Mutating a minibinder against a Sphingobacterium sensor kinase

A phenylalanine on a target loop, met by two of the binder's three helices, marks this site on a PAS domain-containing sensor histidine kinase from Sphingobacterium. The site also takes in a helix and several strands.

The target, possibly one domain of the protein: MKNEAGQVTHFIGVQNDITSRKKAEHELREEKNNVEIKIQQRTKELQEKESFLSSMIETVRENLLVLDGNYIVLSANKHFLTSFHVSSEETVGKLLFDLGNKQWDIPSLKELLTHILPTSNPVIDYEVEHVFPHIGRKVMLLNAYRIEFEGQYKDRILIAIEDITEKKEQDLR

The starting 63-residue minibinder: SIAEEIRETLSSLGSQRTQLKFSGGMVILFYEMSKNTDDDEEMERYDEEFDEAKEVFLEVRAR

Predicted structure:
């Protein structure tokens, strides 16, 4: 049948190519669907964790930061972002002291993190008063913890910042 | 376990407030680590550590 009818050979070749393409398309669709299911499952799991983080705000009424050993912000909770009117993009991956055009370049905060914490871990109830350009005067009570657990968490720093400005103002009255 | 290490650290902290701050920070840390890895084994480990930290946080809150 071949050769005597070059068109038949051509049609057979085209038909085989189309069949191979449809098989490849089916396999690709199946793989895409499996990837989409995995993504949906992971997205749901992360959403559940984020819901719990949000519920913690009612229990832990504080601004929480996680830093690396070079004082780069690795994470900030939603309360911090809301209280200081910043986005995650402006905050995460940045040097703490450079945040907000250096509004966090506070001498007593630097002293706490660079001199006190290395020798007196943890530091509890360290008071810092500062005037923030967009927010005004804040009196903050800081707890700082250097993580000493073995593994990749070593030398991470947790900072909890409680805004006690209203408490101080009430006490004066 | 990570829960045991967290509880041991909490025993050296004086107040429930301070303990909530630390245990809440640990929950956030493990969430961040879990979200930022593409390695399935690391992701599963951090998810387990997140659950352990969450358990300890809830214990402290219930006091």
């Amino acid at each position: 049948m071949k050769n005597e009818a070059g068109q038949v050979t051509h049609f057979i070749g085209v038909q085989n190519d189309i069949t191979s393409r449809k098989k490849a398309e089916h396999e690709l669709r199946e793989e895409k669907n499996n990837v989409e299911i995995k993504i949906q499952q992971r997205t749901k799991e992360l959403q559940e964790k984020e819901s719990f983080l949000s519920s913690m705000i009612e229990t832990v009424r504080e601004n929480l930061l996680v830093l690396d050993g070079n004082y780069i912000v690795l994470s900030a909770n939603k309360h911090f972002l809301t209280s200081f009117h910043v986005s995650s993009e402006e905050t995460v991956g940045k040097l703490l002291f450079d945040l907000g055009n250096k509004q966090w370049d506070i001498p007593s905060l630097k002293e706490l993190l660079t001199h006190i914490l290395p020798t007196s871990n943890p530091v509890i109830d360290y008071e810092v008063e500062h005037v923030f350009p967009h927010i005004g005067r804040k009196v903050m009570l800081l707890n700082a913890y250097r993580i000493e657990f073995e593994g990749q968490y070593k030398d991470r720093i947790l900072i909890a910042i409680e805004d006690i400005t209203e408490k101080k103002e009430q006490d004066l009255r | 376990s990570i829960a045991e290490e967290i509880r041991e650290t909490l025993s050296s902290l004086g107040s429930q407030r301070t303990q909530l701050k630390f245990s809440g920070g640990m929950v956030i840390l493990f969430y961040e680590m879990s979200k930022n890895t593409d390695d399935d084994e690391e992701m599963e480990r951090y998810d387990e550590e997140f659950d352990e930290a969450k358990e300890v946080f809830l214990e402290v809150r219930a006091r």

All structures and binding outcomes here are computed predictions, not laboratory measurements. Each round mutates the template, the best design so far, and only improvements are carried forward. Mutated residues belong to the binder, and the partners they touch belong to the target.

1. In helix 3, Asp47 forms salt bridges with target Arg42 and Lys49, and Leu58 rests on Phe52. Can Asp47→Gln and Leu58→Met be made without losing binding? No, predicted binding drops. Met58 still meets Phe52, but Gln47 only grazes Lys49, and binder Ser34 loses its hydrogen bonds to Arg42. The lost charge is the likelier cause, though neither mutation is tested alone.

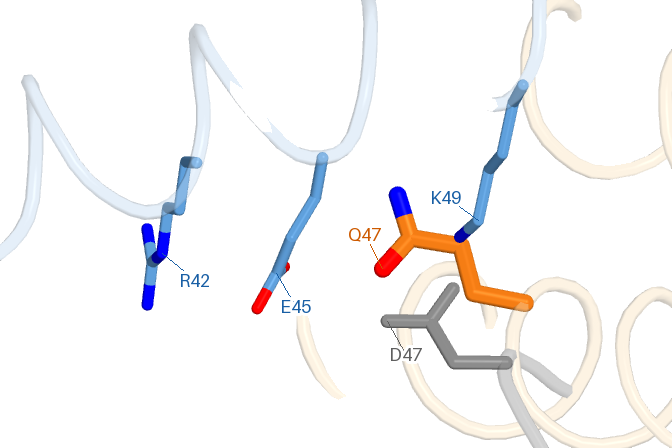
Asp47→Gln, with the old side chain gray, the new one orange, and target Arg42, Glu45 and Lys49 blue. These views use one predicted model apiece and draw its polar contacts as dashes; only those that persist from model to model count as bonds in the text.

2. Arg17 in helix 2 pairs with target Glu162, and Asp47 with Arg42 and Lys49. Is Arg17→Lys with Asp47→Ile a gain or a loss? A predicted loss. Lys17 pairs with Glu62 and Glu162, while Ile47 merely leans on Lys49, and binder Ser34 again releases Arg42. Binder Asp40 and Asp51 take over the salt bridges, apparently without compensating.

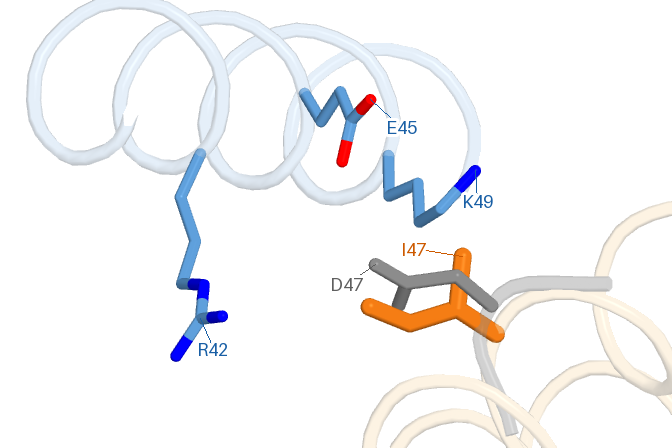
Asp47→Ile beside target Arg42, Glu45 and Lys49.

3. Ile28 in helix 2 sits against target Met56 and Leu64. Is Ile28→Met harmful or helpful to the complex? Helpful, as modelled, and Met28 enters the template. It leaves Met56, keeps Leu64 and reaches Val66, Ser75 and Asn77. A longer, unbranched side chain probably fits better along these strands.

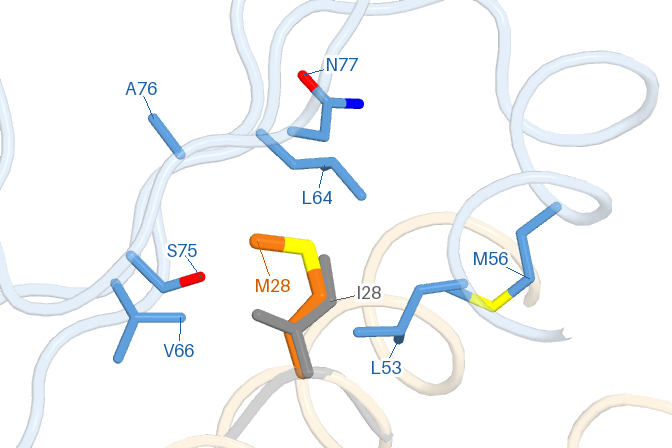
Ile28→Met among target Met56, Leu64, Val66, Ser75 and Asn77.

4. Tyr31 in helix 2 lies against target Lys49, Glu50 and Leu53, hydrogen bonding to Glu50. Does Tyr31→Phe gain or lose affinity? It loses predicted affinity. The ring keeps those neighbours and also touches Leu46, so the missing hydroxyl and its bond to Glu50 are the likely explanation.

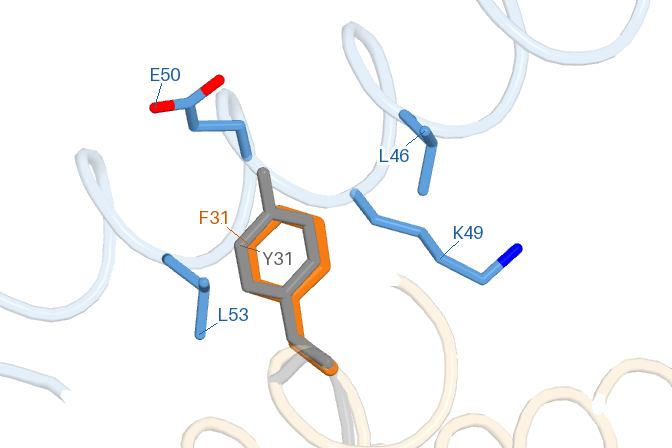
Tyr31→Phe against target Leu46, Lys49, Glu50 and Leu53.

5. Phe50 in helix 3 rests on target Lys49. How would binding shift with Phe50→Met? It is predicted to weaken sharply. Met50 touches both Lys49 and Leu53, so the contacts do not explain the drop. Perhaps the rigid ring supports the local packing better than a flexible chain.

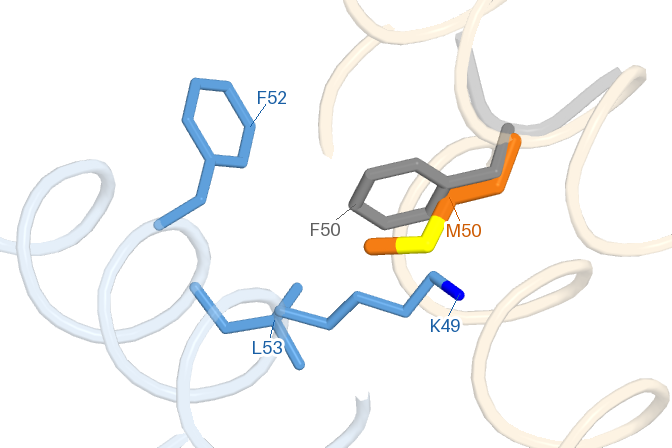
Phe50→Met near target Lys49, Phe52 and Leu53.

6. Phe30 in helix 2 contacts target Tyr153. Does Phe30→Leu tend to improve or spoil binding? It tends to spoil it in the prediction. Leu30 meets Phe149 instead, as do binder Leu29 and Met33, while binder Glu5 and Met26 lose that ring. This rearrangement may suit the target loop less well than the aromatic pairing.

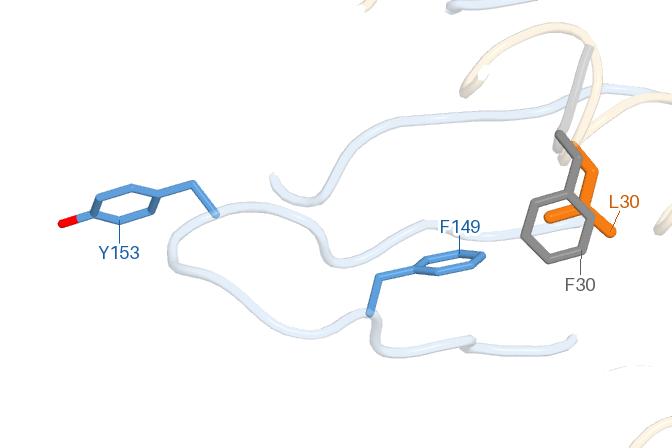
Phe30→Leu with target Phe149 and Tyr153.

7. Arg45 in helix 3 has no lasting contact with the target. Can Arg45→Leu be made without losing binding? Yes, predicted binding holds steady, and the template stays as it is. Leu45 finds no partner either, which probably explains the indifference.

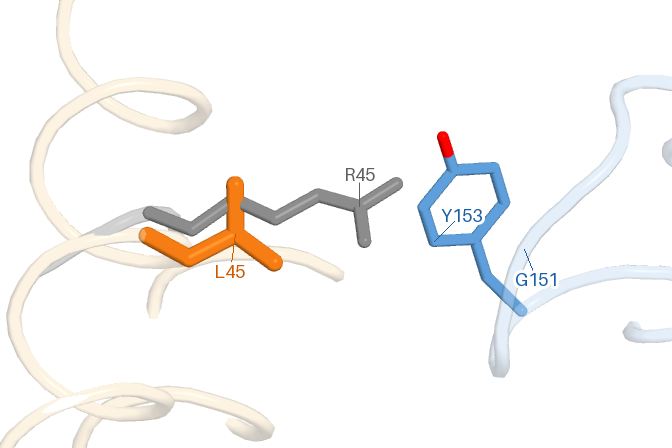
Arg45→Leu with target Gly151 and Tyr153.

8. Arg61, near the end of helix 3, leans on target Thr59. Is Arg61→Leu a gain or a loss? A large predicted loss. Leu61 hardly reaches Thr59, and binder Leu20 and Phe57 also lose touch with it. A long side chain with a charged tip may help seat this edge of the interface.

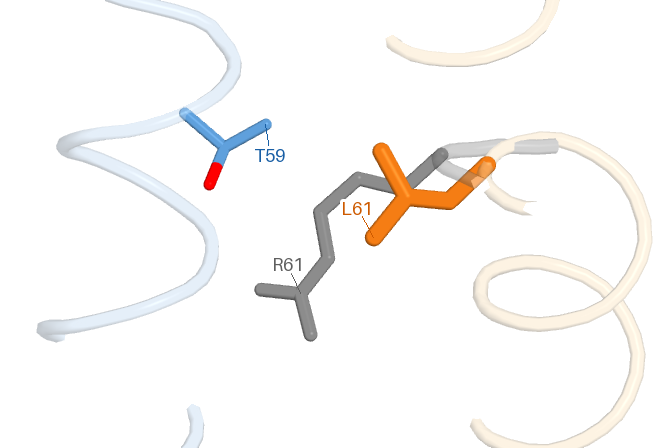
Arg61→Leu beside target Thr59.

9. In helix 2, Thr18 brushes target Asn143 and Tyr145, while Lys21 touches Glu62 and Ala160 and pairs with Glu162. Are Thr18→Lys and Lys21→Glu harmful or helpful? Helpful, by prediction, and both join the template. Lys18 lies on Ile124 and forms a salt bridge with Asp125. Glu21 hydrogen bonds to Asn143 and Tyr145. Together these links seem to outweigh the lost bridge and the like charge of nearby Glu62, though the credit cannot be divided.

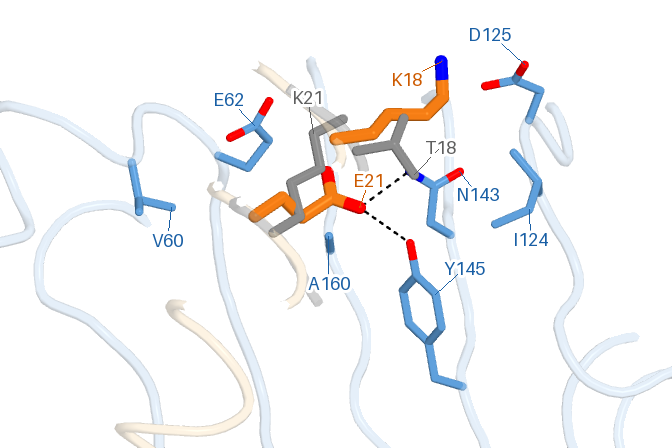
Thr18→Lys and Lys21→Glu among target Glu62, Ile124, Asp125, Asn143 and Tyr145.

10. Glu32 in helix 2 touches target Leu74. Does Glu32→Gln gain or lose affinity? Predicted affinity falls steeply. The variant cannot be placed reliably on the target, so its contacts are unknown. The charge may matter, but the contact with Leu74 does not show why.

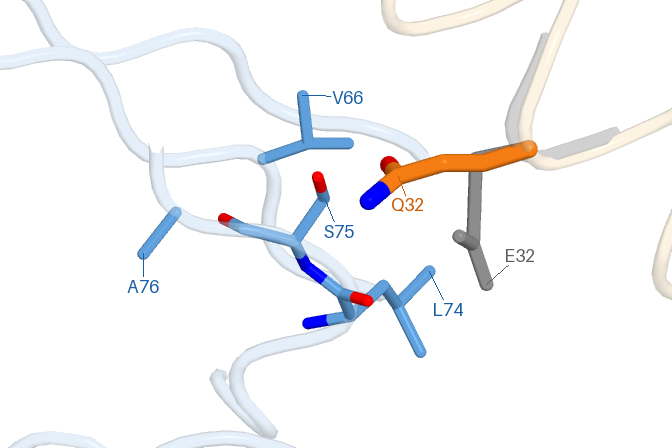
Glu32→Gln laid onto the template's pose, near target Val66, Leu74, Ser75 and Ala76.

11. Arg61 rests against target Thr59. How would binding shift with Arg61→Lys? It is expected not to shift, so arginine stays. Lys61 keeps the Thr59 contact, suggesting that either long, positive side chain can serve.

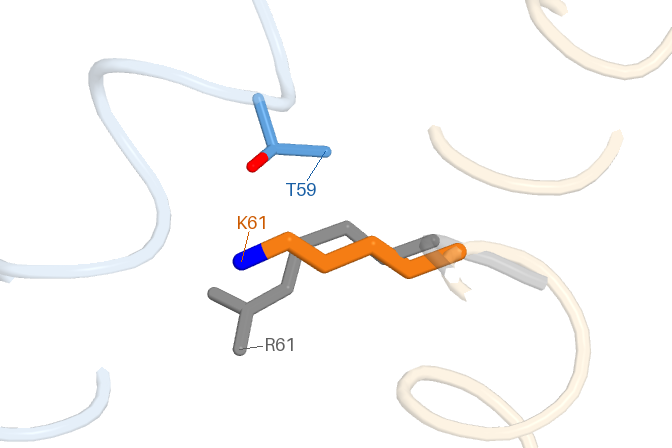
Arg61→Lys beside target Thr59.

12. Gly25 in helix 2 skims target Leu64 and Leu158, and Lys54 in helix 3 lies on Phe52. Do Gly25→Val and Lys54→Tyr improve or spoil binding? They are predicted to spoil it badly. Val25 meets both leucines and Tyr54 keeps Phe52, but binder Glu5, Ile6 and Lys18 lose contacts. Valine branches close to the backbone and may disturb the helix, although the tyrosine could equally be responsible.

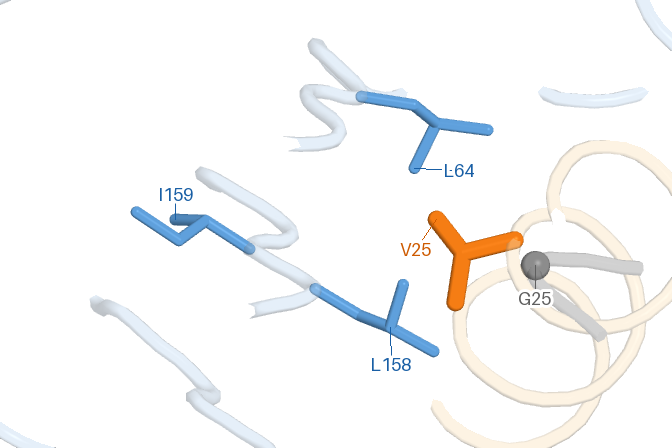
Gly25→Val facing target Leu64, Leu158 and Ile159.

13. Ile2 in helix 1 touches target Phe149, and Arg61 touches Thr59. Can Ile2→Val and Arg61→Phe be made without losing binding? No, computed binding drops. Val2 falls short of Phe149, while Phe61 keeps Thr59. Either the lost contact or the lost charge could contribute.

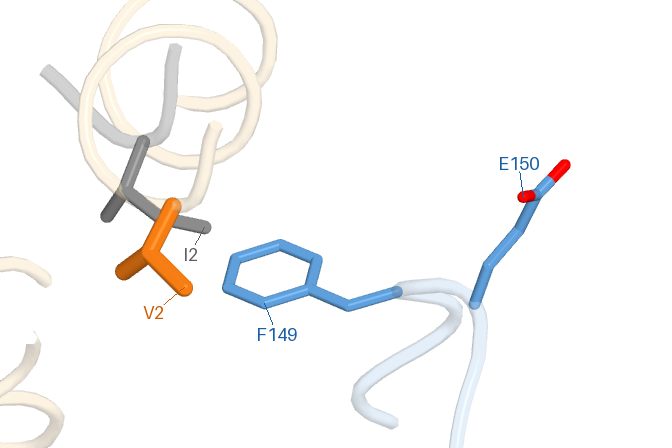
Ile2→Val near target Phe149 and Glu150.

14. Met33 in helix 2 grazes target Arg156, and Tyr46 in helix 3 has no stable partner. Is Met33→Gln with Tyr46→Phe a gain or a loss? Neither, as predicted, and the pair is not kept. Gln33 only brushes Tyr153 and Phe46 remains unengaged, so both positions seem peripheral in this template.

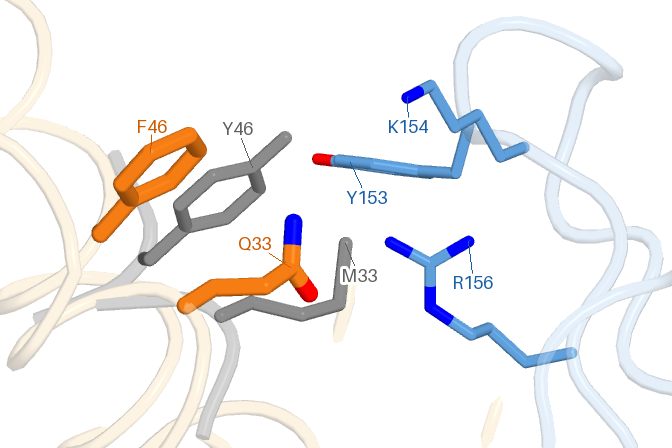
Met33→Gln and Tyr46→Phe with target Tyr153, Lys154 and Arg156.

15. Glu5 in helix 1 touches target Phe149 and hydrogen bonds to the Glu150 backbone, while Phe22 in helix 2 meets Tyr145 and Phe149. Are Glu5→Ser and Phe22→Val harmful or helpful? Roughly neutral in the prediction, leaving the template unchanged. Ser5 keeps Phe149, and Val22 contacts Tyr145 and Leu158, so a smaller hydrophobic residue may suffice there.

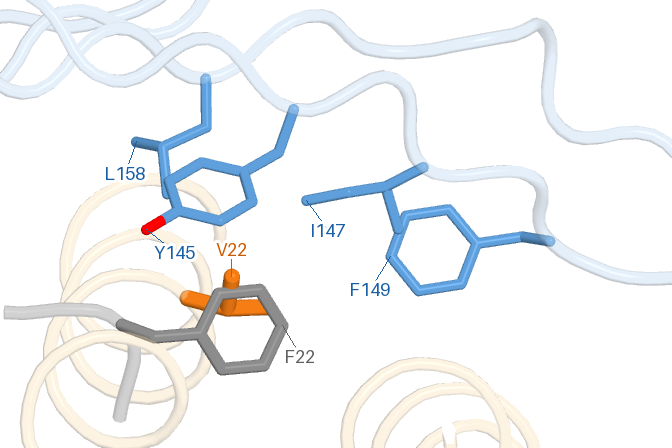
Phe22→Val among target Tyr145, Ile147, Phe149 and Leu158.

16. Glu5 bonds to the backbone of target Glu150 but also sits near its negative side chain. Does Glu5→Ser alone gain or lose affinity? Neither; predicted affinity is about the same, and Glu5 stays. Ser5 retains only Phe149, and relief from repulsion may offset the lost bond. This also suggests that Phe22→Val costs little.

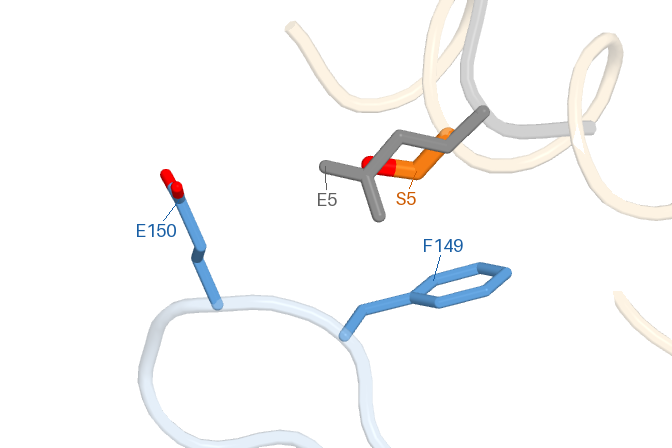
Glu5→Ser beside target Phe149 and Glu150.

17. Ile2 contacts target Phe149, and Gly25 scarcely reaches Leu64 and Leu158. How would binding shift with Ile2→Val and Gly25→Met? It is predicted to stay level, and neither is kept. Met25 spreads over Leu64, Tyr145, Leu158, Ile159 and Ala160. However, binder Val2 and Ile6 miss Phe149, and binder Glu5 and Glu21 lose hydrogen bonds. Gains and losses may cancel, and bulk alone at position 25 seems not to explain round 12.

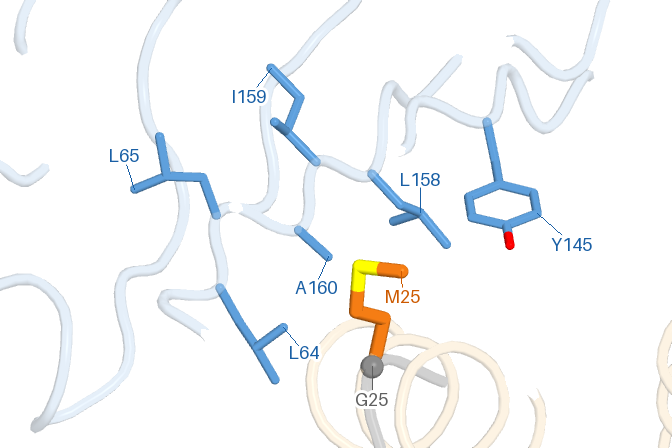
Gly25→Met among target Leu64, Tyr145, Leu158, Ile159 and Ala160.

18. Ile6 in helix 1 rests on target Phe149, and Lys18 engages Ile124 and Asp125. Do Ile6→Val and Lys18→Arg improve or spoil binding? They are expected to spoil it. Arg18 keeps both partners, but Val6 loses Phe149, as do binder Glu5 and Phe22, while binder Leu29 and Phe30 pick it up. The shift points toward the shorter valine without proving it responsible.

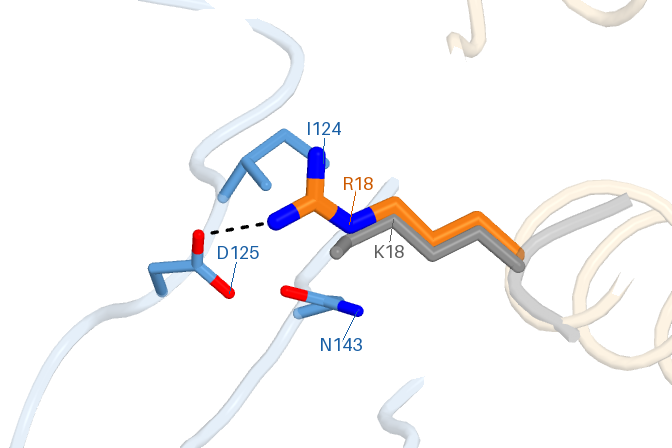
Lys18→Arg near target Ile124, Asp125 and Asn143.

19. Arg17 forms salt bridges with target Glu62 and Glu162, and Glu21 hydrogen bonds to Asn143 and Tyr145. Can Arg17→Glu and Glu21→Arg be made without losing binding? No, predicted binding drops greatly. Arg21 takes over the bridges, but the hydrogen bonds vanish and Glu17 sits near the like charge of Glu162. The placement of these charges appears to matter more than their sum.

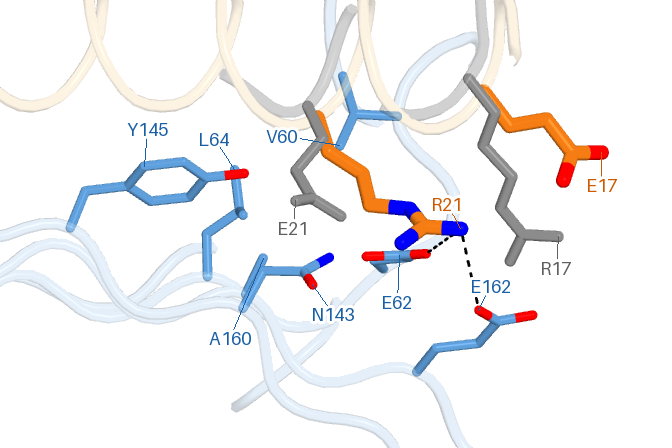
Arg17→Glu and Glu21→Arg among target Glu62, Asn143, Tyr145 and Glu162.

The best design overall is the template from round 9, carrying Thr18→Lys, Lys21→Glu and Ile28→Met. It is predicted to bind far better than the start, with a confidently modelled interface.

Its sequence: SIAEEIRETLSSLGSQRKQLEFSGGMVMLFYEMSKNTDDDEEMERYDEEFDEAKEVFLEVRAR

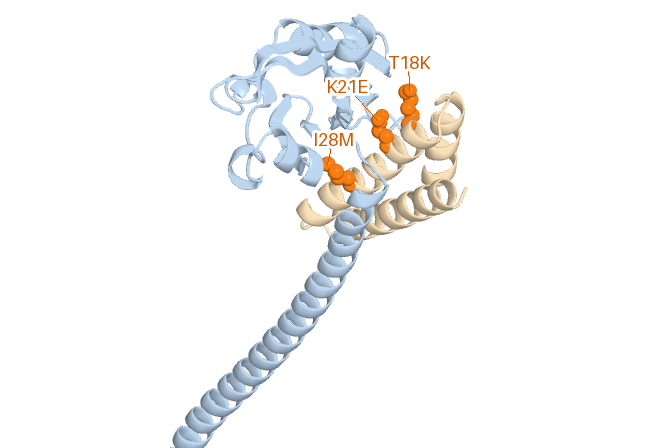
The whole final complex, with the target pale blue, the binder pale orange, and side chains that differ from the start as orange spheres.

Against the target's strands, the predictions favor a flexible hydrophobic methionine at binder position 28, reaching Leu64 and Val66. They also favor a particular charge pattern on helix 2: Arg17 facing target Glu62 and Glu162, Lys18 facing Asp125, and Glu21 accepting hydrogen bonds from Asn143 and Tyr145. The gain from Lys18 and Glu21 is known only as a pair.

Along the target's helix, they favor an acid at binder position 47 for Arg42 and Lys49, a tyrosine at 31 for Glu50, a phenylalanine at 50, and arginine or lysine at 61 beside Thr59. Binder Val27 and Phe57 cover target Phe52 and Met56 but are never varied. Around target Phe149, the isoleucines at binder positions 2 and 6 make contacts that valine cannot reach.

The predictions argue against leucine at binder positions 30 or 61, glutamine at 32, swapping the charges at 17 and 21, and combining Val25 with Tyr54. Positions 5, 22, 33, 45 and 46 tolerate the mutations tried, with no predicted gain.